# Designing a minibinder against the HigA antidote protein

The target is a bacterial addiction module antidote protein of the HigA family.

Target sequence: MREVPYPHPGEILLEEYLKPLGLTQYRLAKAIGVPAPRIGEIVAERRSITADTGLRLSRFFGQSPEFWTGLQASYDREMTRDLMADTLAAIVPWSELSKVTPAAKAAAPRAATSGKRSSRS

Starting binder sequence: SLEPLLFVLGSMNEKELEAAIPLLKKFKELIKANPKADFVELSKMFKKEVDEAADKVTKGESQSAKERLTRKFQIAALMYFRAYKAANQ

Structure prediction before any mutation:
């Protein structure tokens, strides 16, 4: 079990940006030109940060263009890894699969084509 | 507490890590010198250091390569700041 959950980008937006700056969700939404409900849903961790919203936030706060979508991608990956751990463990890596397959592939007889044309005399 | 930082560091190759470690050490000193500063303020103060470090590592590469590394450095600083504050509160 993970000792500390990987933070959702909405928590980061709220705790590290909005609260310290005294910036309301409404003021942020207006400043970056998105509907206020979108900011609220992100902060409530019910909505992902898309490329569109992430670029607007990065421009507004002065960050690398993919700062927010990078945070979102990391959160999504880690949450999905936790949810599908058994599924992932069942997938055989190519490095192992290819060790089983190459010998069988090399040993498979090449099908003779039916290109044994009737030899004319 | 450190897990998010370790994830972003783990996405870096050897040259990127060699730049990230001294960069984070400098950032640690910046946090210590400005104990009341929030991350927005600290990131503004540290932006030149991040940009220069990413430029040095990605010299001769595309602008997109620099932007991707800049993003990794900025996220690493954020995760370090959050871990530092959690450990010292």
């Amino acid at each position: 079990m993970r000792e500390v959950p990987y933070p959702h980008p909405g928590e980061i937006l709220l705790e590290e940006y909005l609260k310290p700056l005294g910036l309301t969700q409404y003021r942020l939404a207006k400043a970056i030109g998105v509907p206020a409900p979108r900011i609220g849903e992100i902060v409530a961790e019910r909505r992902s940060i898309t490329a569109d919203t992430g670029l607007r936030l990065s421009r507004f706060f002065g960050q690398s263009p993919e700062f927010w979508t990078g945070l979102q991608a990391s959160y999504d990956r880690e949450m999905t890894r936790d949810l599908m751990a058994d599924t992932l463990a069942a997938i055989v890596p190519w490095s192992e699969l290819s060790k089983v397959t190459p010998a069988a592939k090399a040993a498979a007889p090449r099908a003779a084509t039916s290109g044994k044309r009737s030899s004319r005399s | 507490s450190l897990e998010p930082l370790l994830f972003v560091l783990g996405s870096m190759n050897e040259k990127e890590l060699e730049a990230a470690i001294p960069l984070l050490k400098k950032f640690k000193e910046l946090i210590k010198a400005n104990p009341k500063a929030d991350f927005v303020e600290l990131s503004k103060m540290f932006k030149k250091e991040v940009d220069e470090a990413a430029d040095k590592v990605t010299k001769g590469e595309s602008q997109s390569a620099k932007e991707r590394l800049t993003r990794k450095f900025q996220i690493a600083a954020l995760m370090y700041f959050r871990a530092y504050k959690a450990a010292n509160q």

All structures here are modeled, so every effect on binding is a prediction rather than a measurement.

## The target's Y17 and F67 surfaces

Trial 1 makes V40I in the starting binder, our first working design. V40, on binder helix 3, rests against target Y17 and L21. The mutation is predicted to destabilize the complex greatly, and the variant has no reliable bound arrangement. Isoleucine is just one carbon larger than valine, so this hydrophobic site may have little spare room.

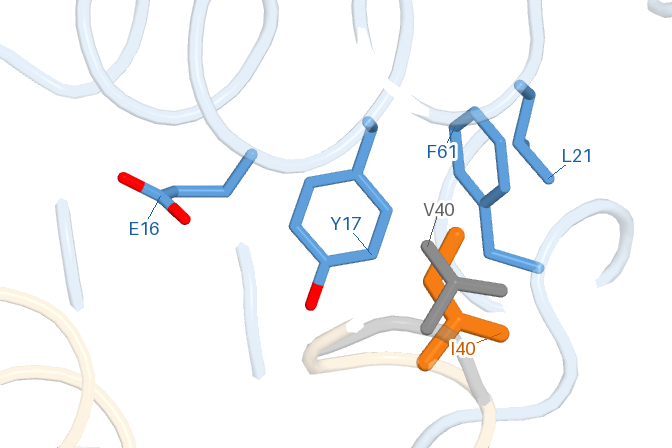
V40I beside target E16, Y17, L21 and F61, with the old side chain gray, the new one orange and target residues blue. Here and below, any dashes link polar atoms that lie close in one sampled model; the text goes by what most predictions agree on, which may be fewer bonds.

Trial 2 is Q74A, on binder helix 4. Q74 hydrogen-bonds to the backbone of target S64 and lies against S64 and F67. The variant is predicted to bind far worse, and its placement is uncertain. Alanine has no polar side-chain group, so the lost hydrogen bond and packing are the likely cost.

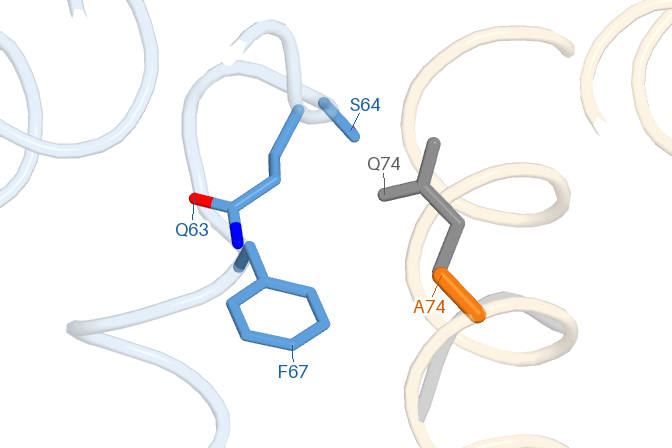
Q74A, laid onto the working design's pose, with target Q63, S64 and F67.

Trial 3 combines R71L+M79V. Binder R71 touches target E66 and F67, while M79 meets target Y6 and P7. The pair is predicted to be deleterious, with no dependable new contacts. Valine may lack methionine's reach, but the two mutations cannot be judged separately.

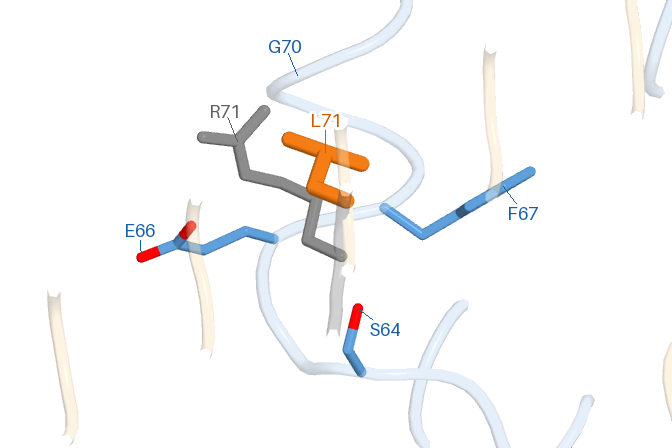
R71L with target S64, E66, F67 and G70.

In trial 4, F7N+Q74N changes the helix 1 ring that lies against target Y6 and E78, along with the glutamine bonded to target S64. Predicted binding is worse, and the pose is unresolved. Asparagine offers neither an aromatic face nor glutamine's length, and either loss could matter.

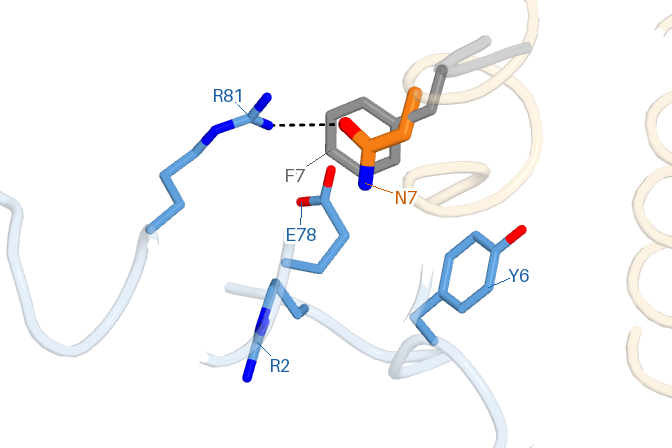
F7N with target R2, Y6, E78 and R81.

Trial 5 makes I75W, where the binder's isoleucine nestles against target F67, G70 and L71. This is predicted to be strongly deleterious, and no clear binding mode emerges. Glycine in a helix leaves a shallow hollow, which plausibly fits isoleucine but not a bulky indole.

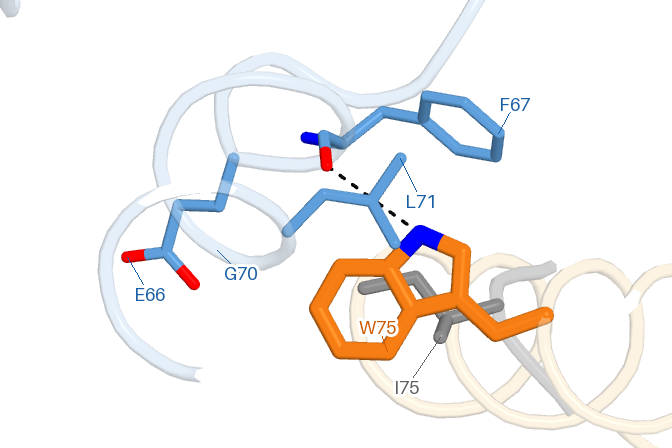
I75W with target E66, F67, G70 and L71.

Trial 6, V40M+T70Y, alters the valine beside target Y17 and L21 and a threonine touching target S64. Together they are predicted to destabilize the complex severely, leaving the binder's position in doubt. Both side chains grow, so crowding at either site is possible.

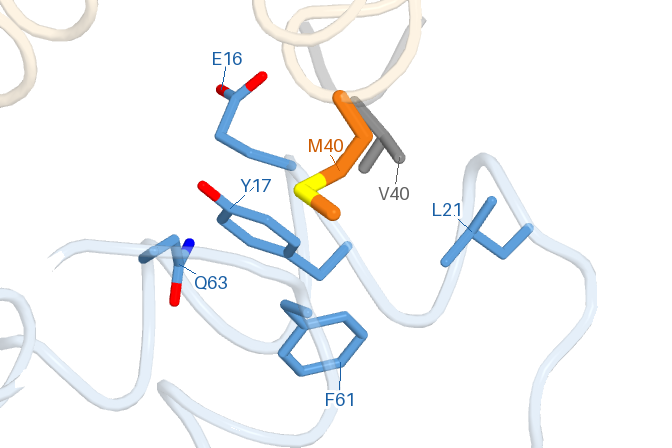
V40M, laid onto the working design's pose, with target Y17, L21, F61 and Q63.

Trial 7 tests M79H, at the binder's contact with target Y6 and P7. The variant is predicted to bind worse. Its contacts cannot be trusted, but a rigid, polar imidazole probably suits these rings less well than flexible, nonpolar methionine.

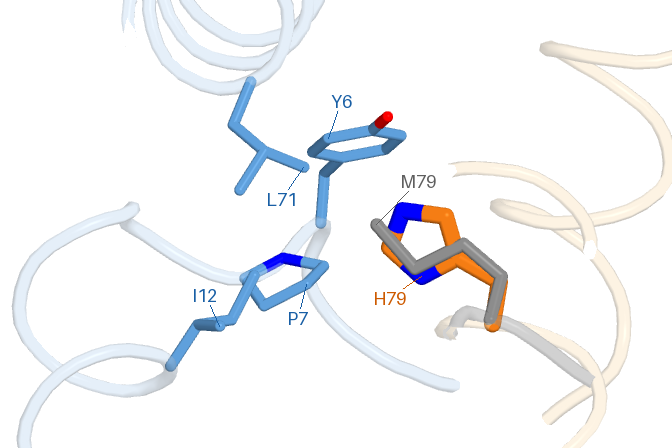
M79H, laid onto the working design's pose, with target Y6, P7, I12 and L71.

Trial 8 is E67L+Q74S. Binder E67 makes a backbone hydrogen bond to target S64 and touches P65, and binder Q74 bonds to the same loop. The prediction is strongly deleterious, with no settled pose. Serine may be too short to replace glutamine, consistent with the alanine and asparagine variants, although E67L could contribute.

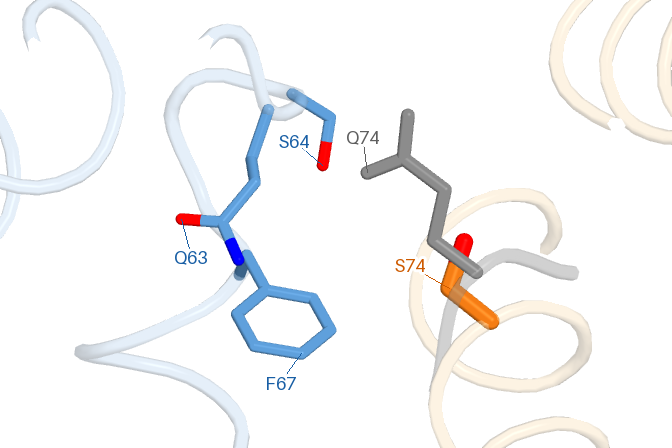
Q74S with target Q63, S64 and F67.

## Around the target's P20, E11 and Y6

Trial 9 pairs D38L+R82K. D38, in a binder loop, touches target P20. Binder R82 forms salt bridges with target E11 and E16 and lies against I12 and E16. This variant is predicted to bind much worse and cannot be placed reliably. Lysine keeps the charge, so the cause could be its different shape, the leucine in the loop, or both.

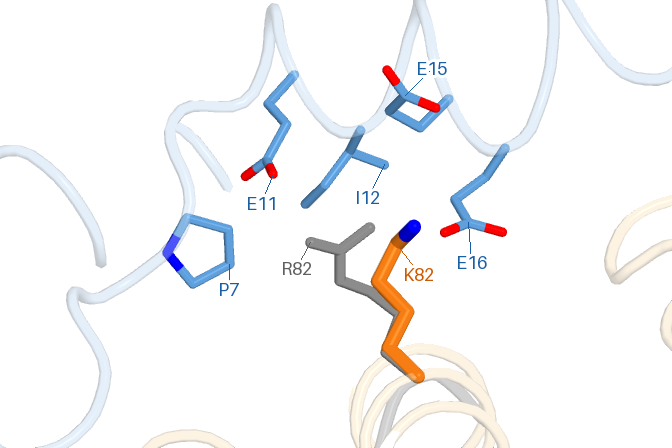
R82K, laid onto the working design's pose, with target E11, I12, E15 and E16.

Trial 10 makes D38N alone, at the same contact with target P20. The mutation is predicted to be beneficial and joins the working design. N38 still touches P20, so the contacts do not explain the gain. Removing a negative charge near an acidic stretch of the target may help.

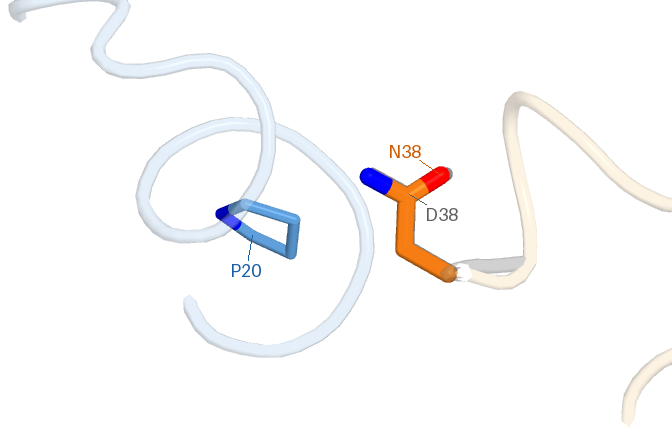
D38N with target P20.

Trial 11 is F7H+M79I. In the working design, F7 contacts target Y6, R77 and E78, and M79 contacts target Y6 and P7. The pair is predicted to destabilize the complex. H7 touches and hydrogen-bonds to target E78 but leaves Y6 and R77, while I79 makes no lasting contact. The new polar bond apparently does not repay the lost packing.

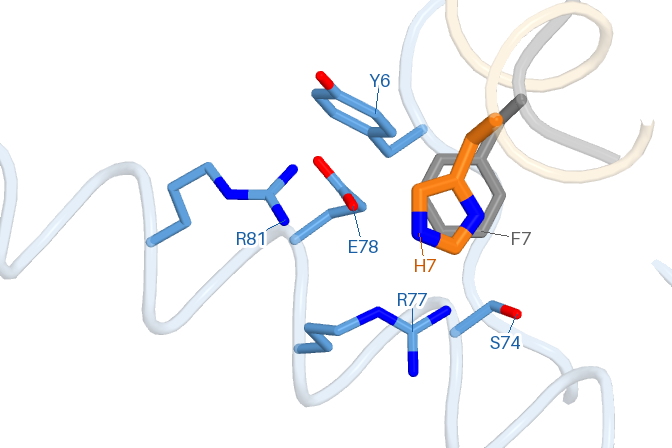
F7H with target Y6, S74, R77, E78 and R81.

Trial 12 makes Q74Y+R82Q. Binder Q74 now touches target Q63 as well as S64 and F67, and R82 bridges target E11 and E16. Predicted binding is far worse. The binder adopts a different pose, with Y74 lacking any persistent partner and Q82 only grazing target Y6, L71 and S74. Losing the S64 hydrogen bond and the salt bridges together likely removes what held helix 4 in register.

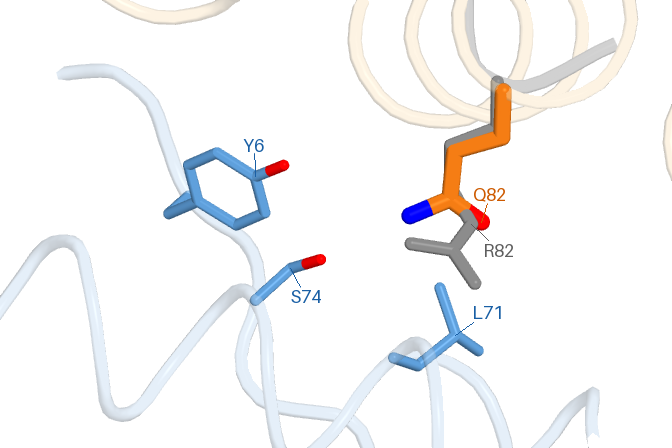
R82Q, with the old binder laid onto the new pose, near target Y6, L71 and S74.

Trial 13, E3L, changes a residue on binder helix 1 that has no consistent contact with the target. It is predicted to be strongly deleterious, and the bound arrangement becomes uncertain. The contacts offer no explanation for this result.

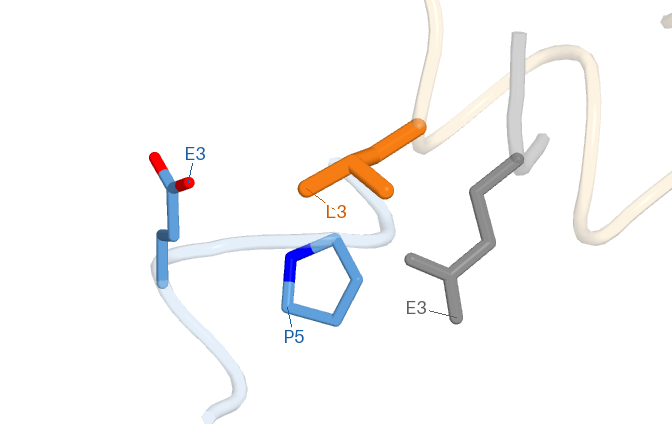
Binder mutation E3L with the target's own E3 and P5.

Trial 14 isolates R82K, replacing the arginine paired with target E11 and E16. On its own, it is predicted to destabilize the complex greatly. K82 retains the salt bridges but loses the packing against E16. Elsewhere, binder Q74 loses target Q63, and binder E67 comes close to the like charge of target E66. Charge alone seems insufficient: arginine's broad guanidinium group may help seat the whole helix.

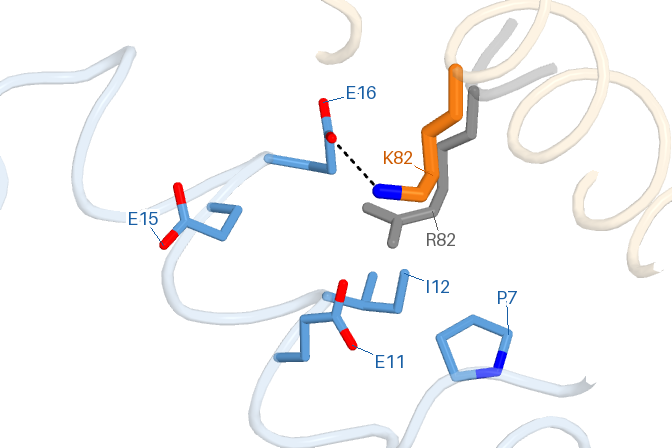
R82K with target P7, E11, I12, E15 and E16.

## The target's S64 loop and the interface edges

Trial 15 combines E67P+R71A. Binder E67 has its backbone hydrogen bond to target S64 and touches P65, while binder R71 leans on target E66 and F67. The variant is predicted to bind far better and becomes the working design. P67 keeps the backbone bond, and A71 touches only target E66. Binder R68 gains contact with target E66, and binder L78 with target E16. Proline may remove repulsion from target E66, and the small alanine may let the helix settle closer, but neither mutation can take the credit alone.

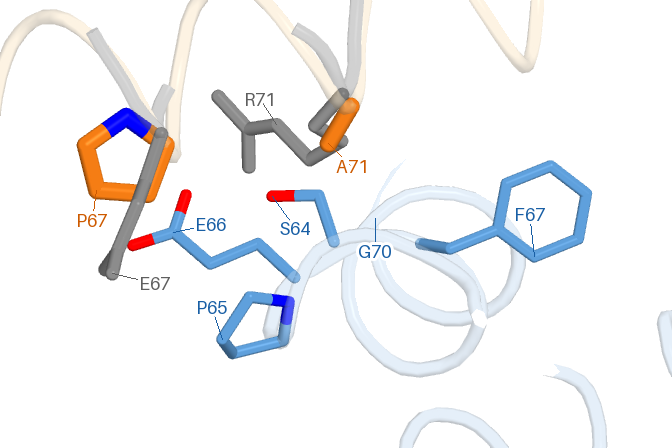
E67P+R71A with target S64, P65, E66, F67 and G70.

Trial 16 makes V40K, at the valine against target Y17 and L21. The mutation is predicted to be deleterious. K40 keeps those partners and also reaches target F61, but a long, charged side chain probably fits this nonpolar patch poorly. More contacts need not mean a better design.

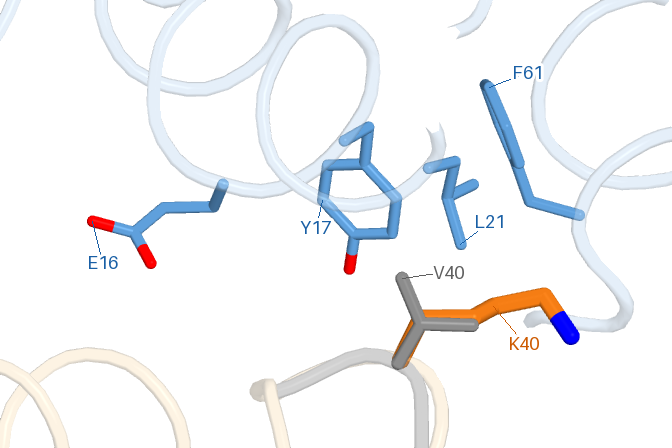
V40K with target E16, Y17, L21 and F61.

Trial 17 is S1V, at the binder's N-terminus, where serine only brushes target V4. It is predicted to be roughly neutral and is not carried forward. V1 makes the same glancing contact, presumably too slight for added hydrophobicity to matter.

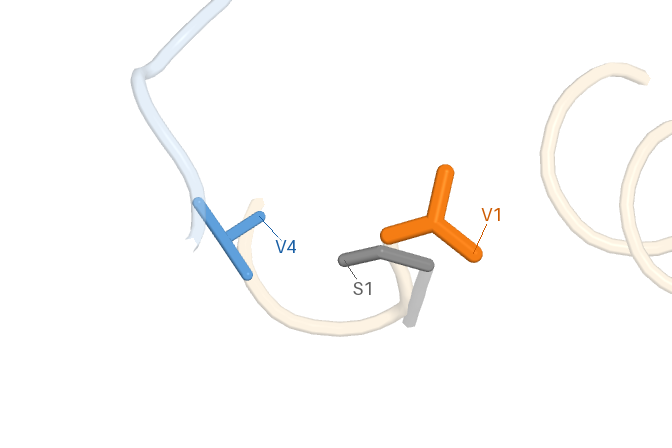
S1V with target V4.

## The whole interface

The best design carries D38N+E67P+R71A. It is predicted to bind far better than the start, with a confidently modeled interface.

Final binder sequence: SLEPLLFVLGSMNEKELEAAIPLLKKFKELIKANPKANFVELSKMFKKEVDEAADKVTKGESQSAKPRLTAKFQIAALMYFRAYKAANQ

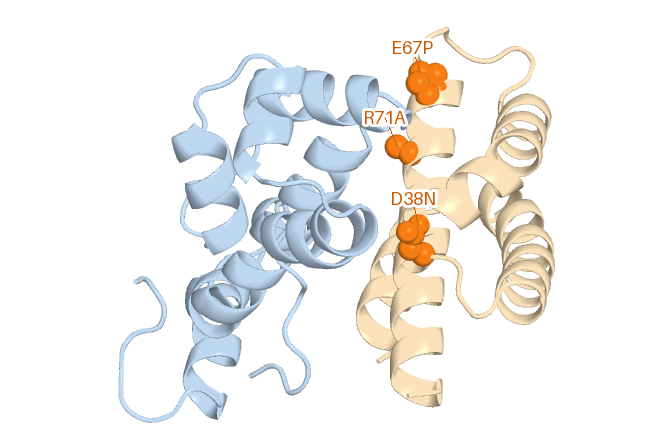
The final complex, with the target pale blue, the binder pale orange and the side chains changed by D38N+E67P+R71A as orange spheres.

The predictions favor a binder whose helix 4 carries the interface. Q74 hydrogen-bonds to the target's S64 backbone, and R82 pairs with target E11 and E16, a role lysine fills poorly. Between them, the medium-sized hydrophobic I75 and L78 cover target I12, F67, G70 and L71. Near the target's S64 loop, P67 and A71 are favored as a pair, with binder R68 forming a salt bridge to target E66.

On the flanks, the predictions favor aromatic F7 against target Y6 and E78, flexible M79 against target P7, compact V40 against target Y17 and L21, and neutral N38 beside target P20. They argue against enlarging binder positions 40 or 75, shortening Q74, and trading nonpolar packing for polar groups. They also favor keeping binder E3 over leucine, even though it makes no steady contact.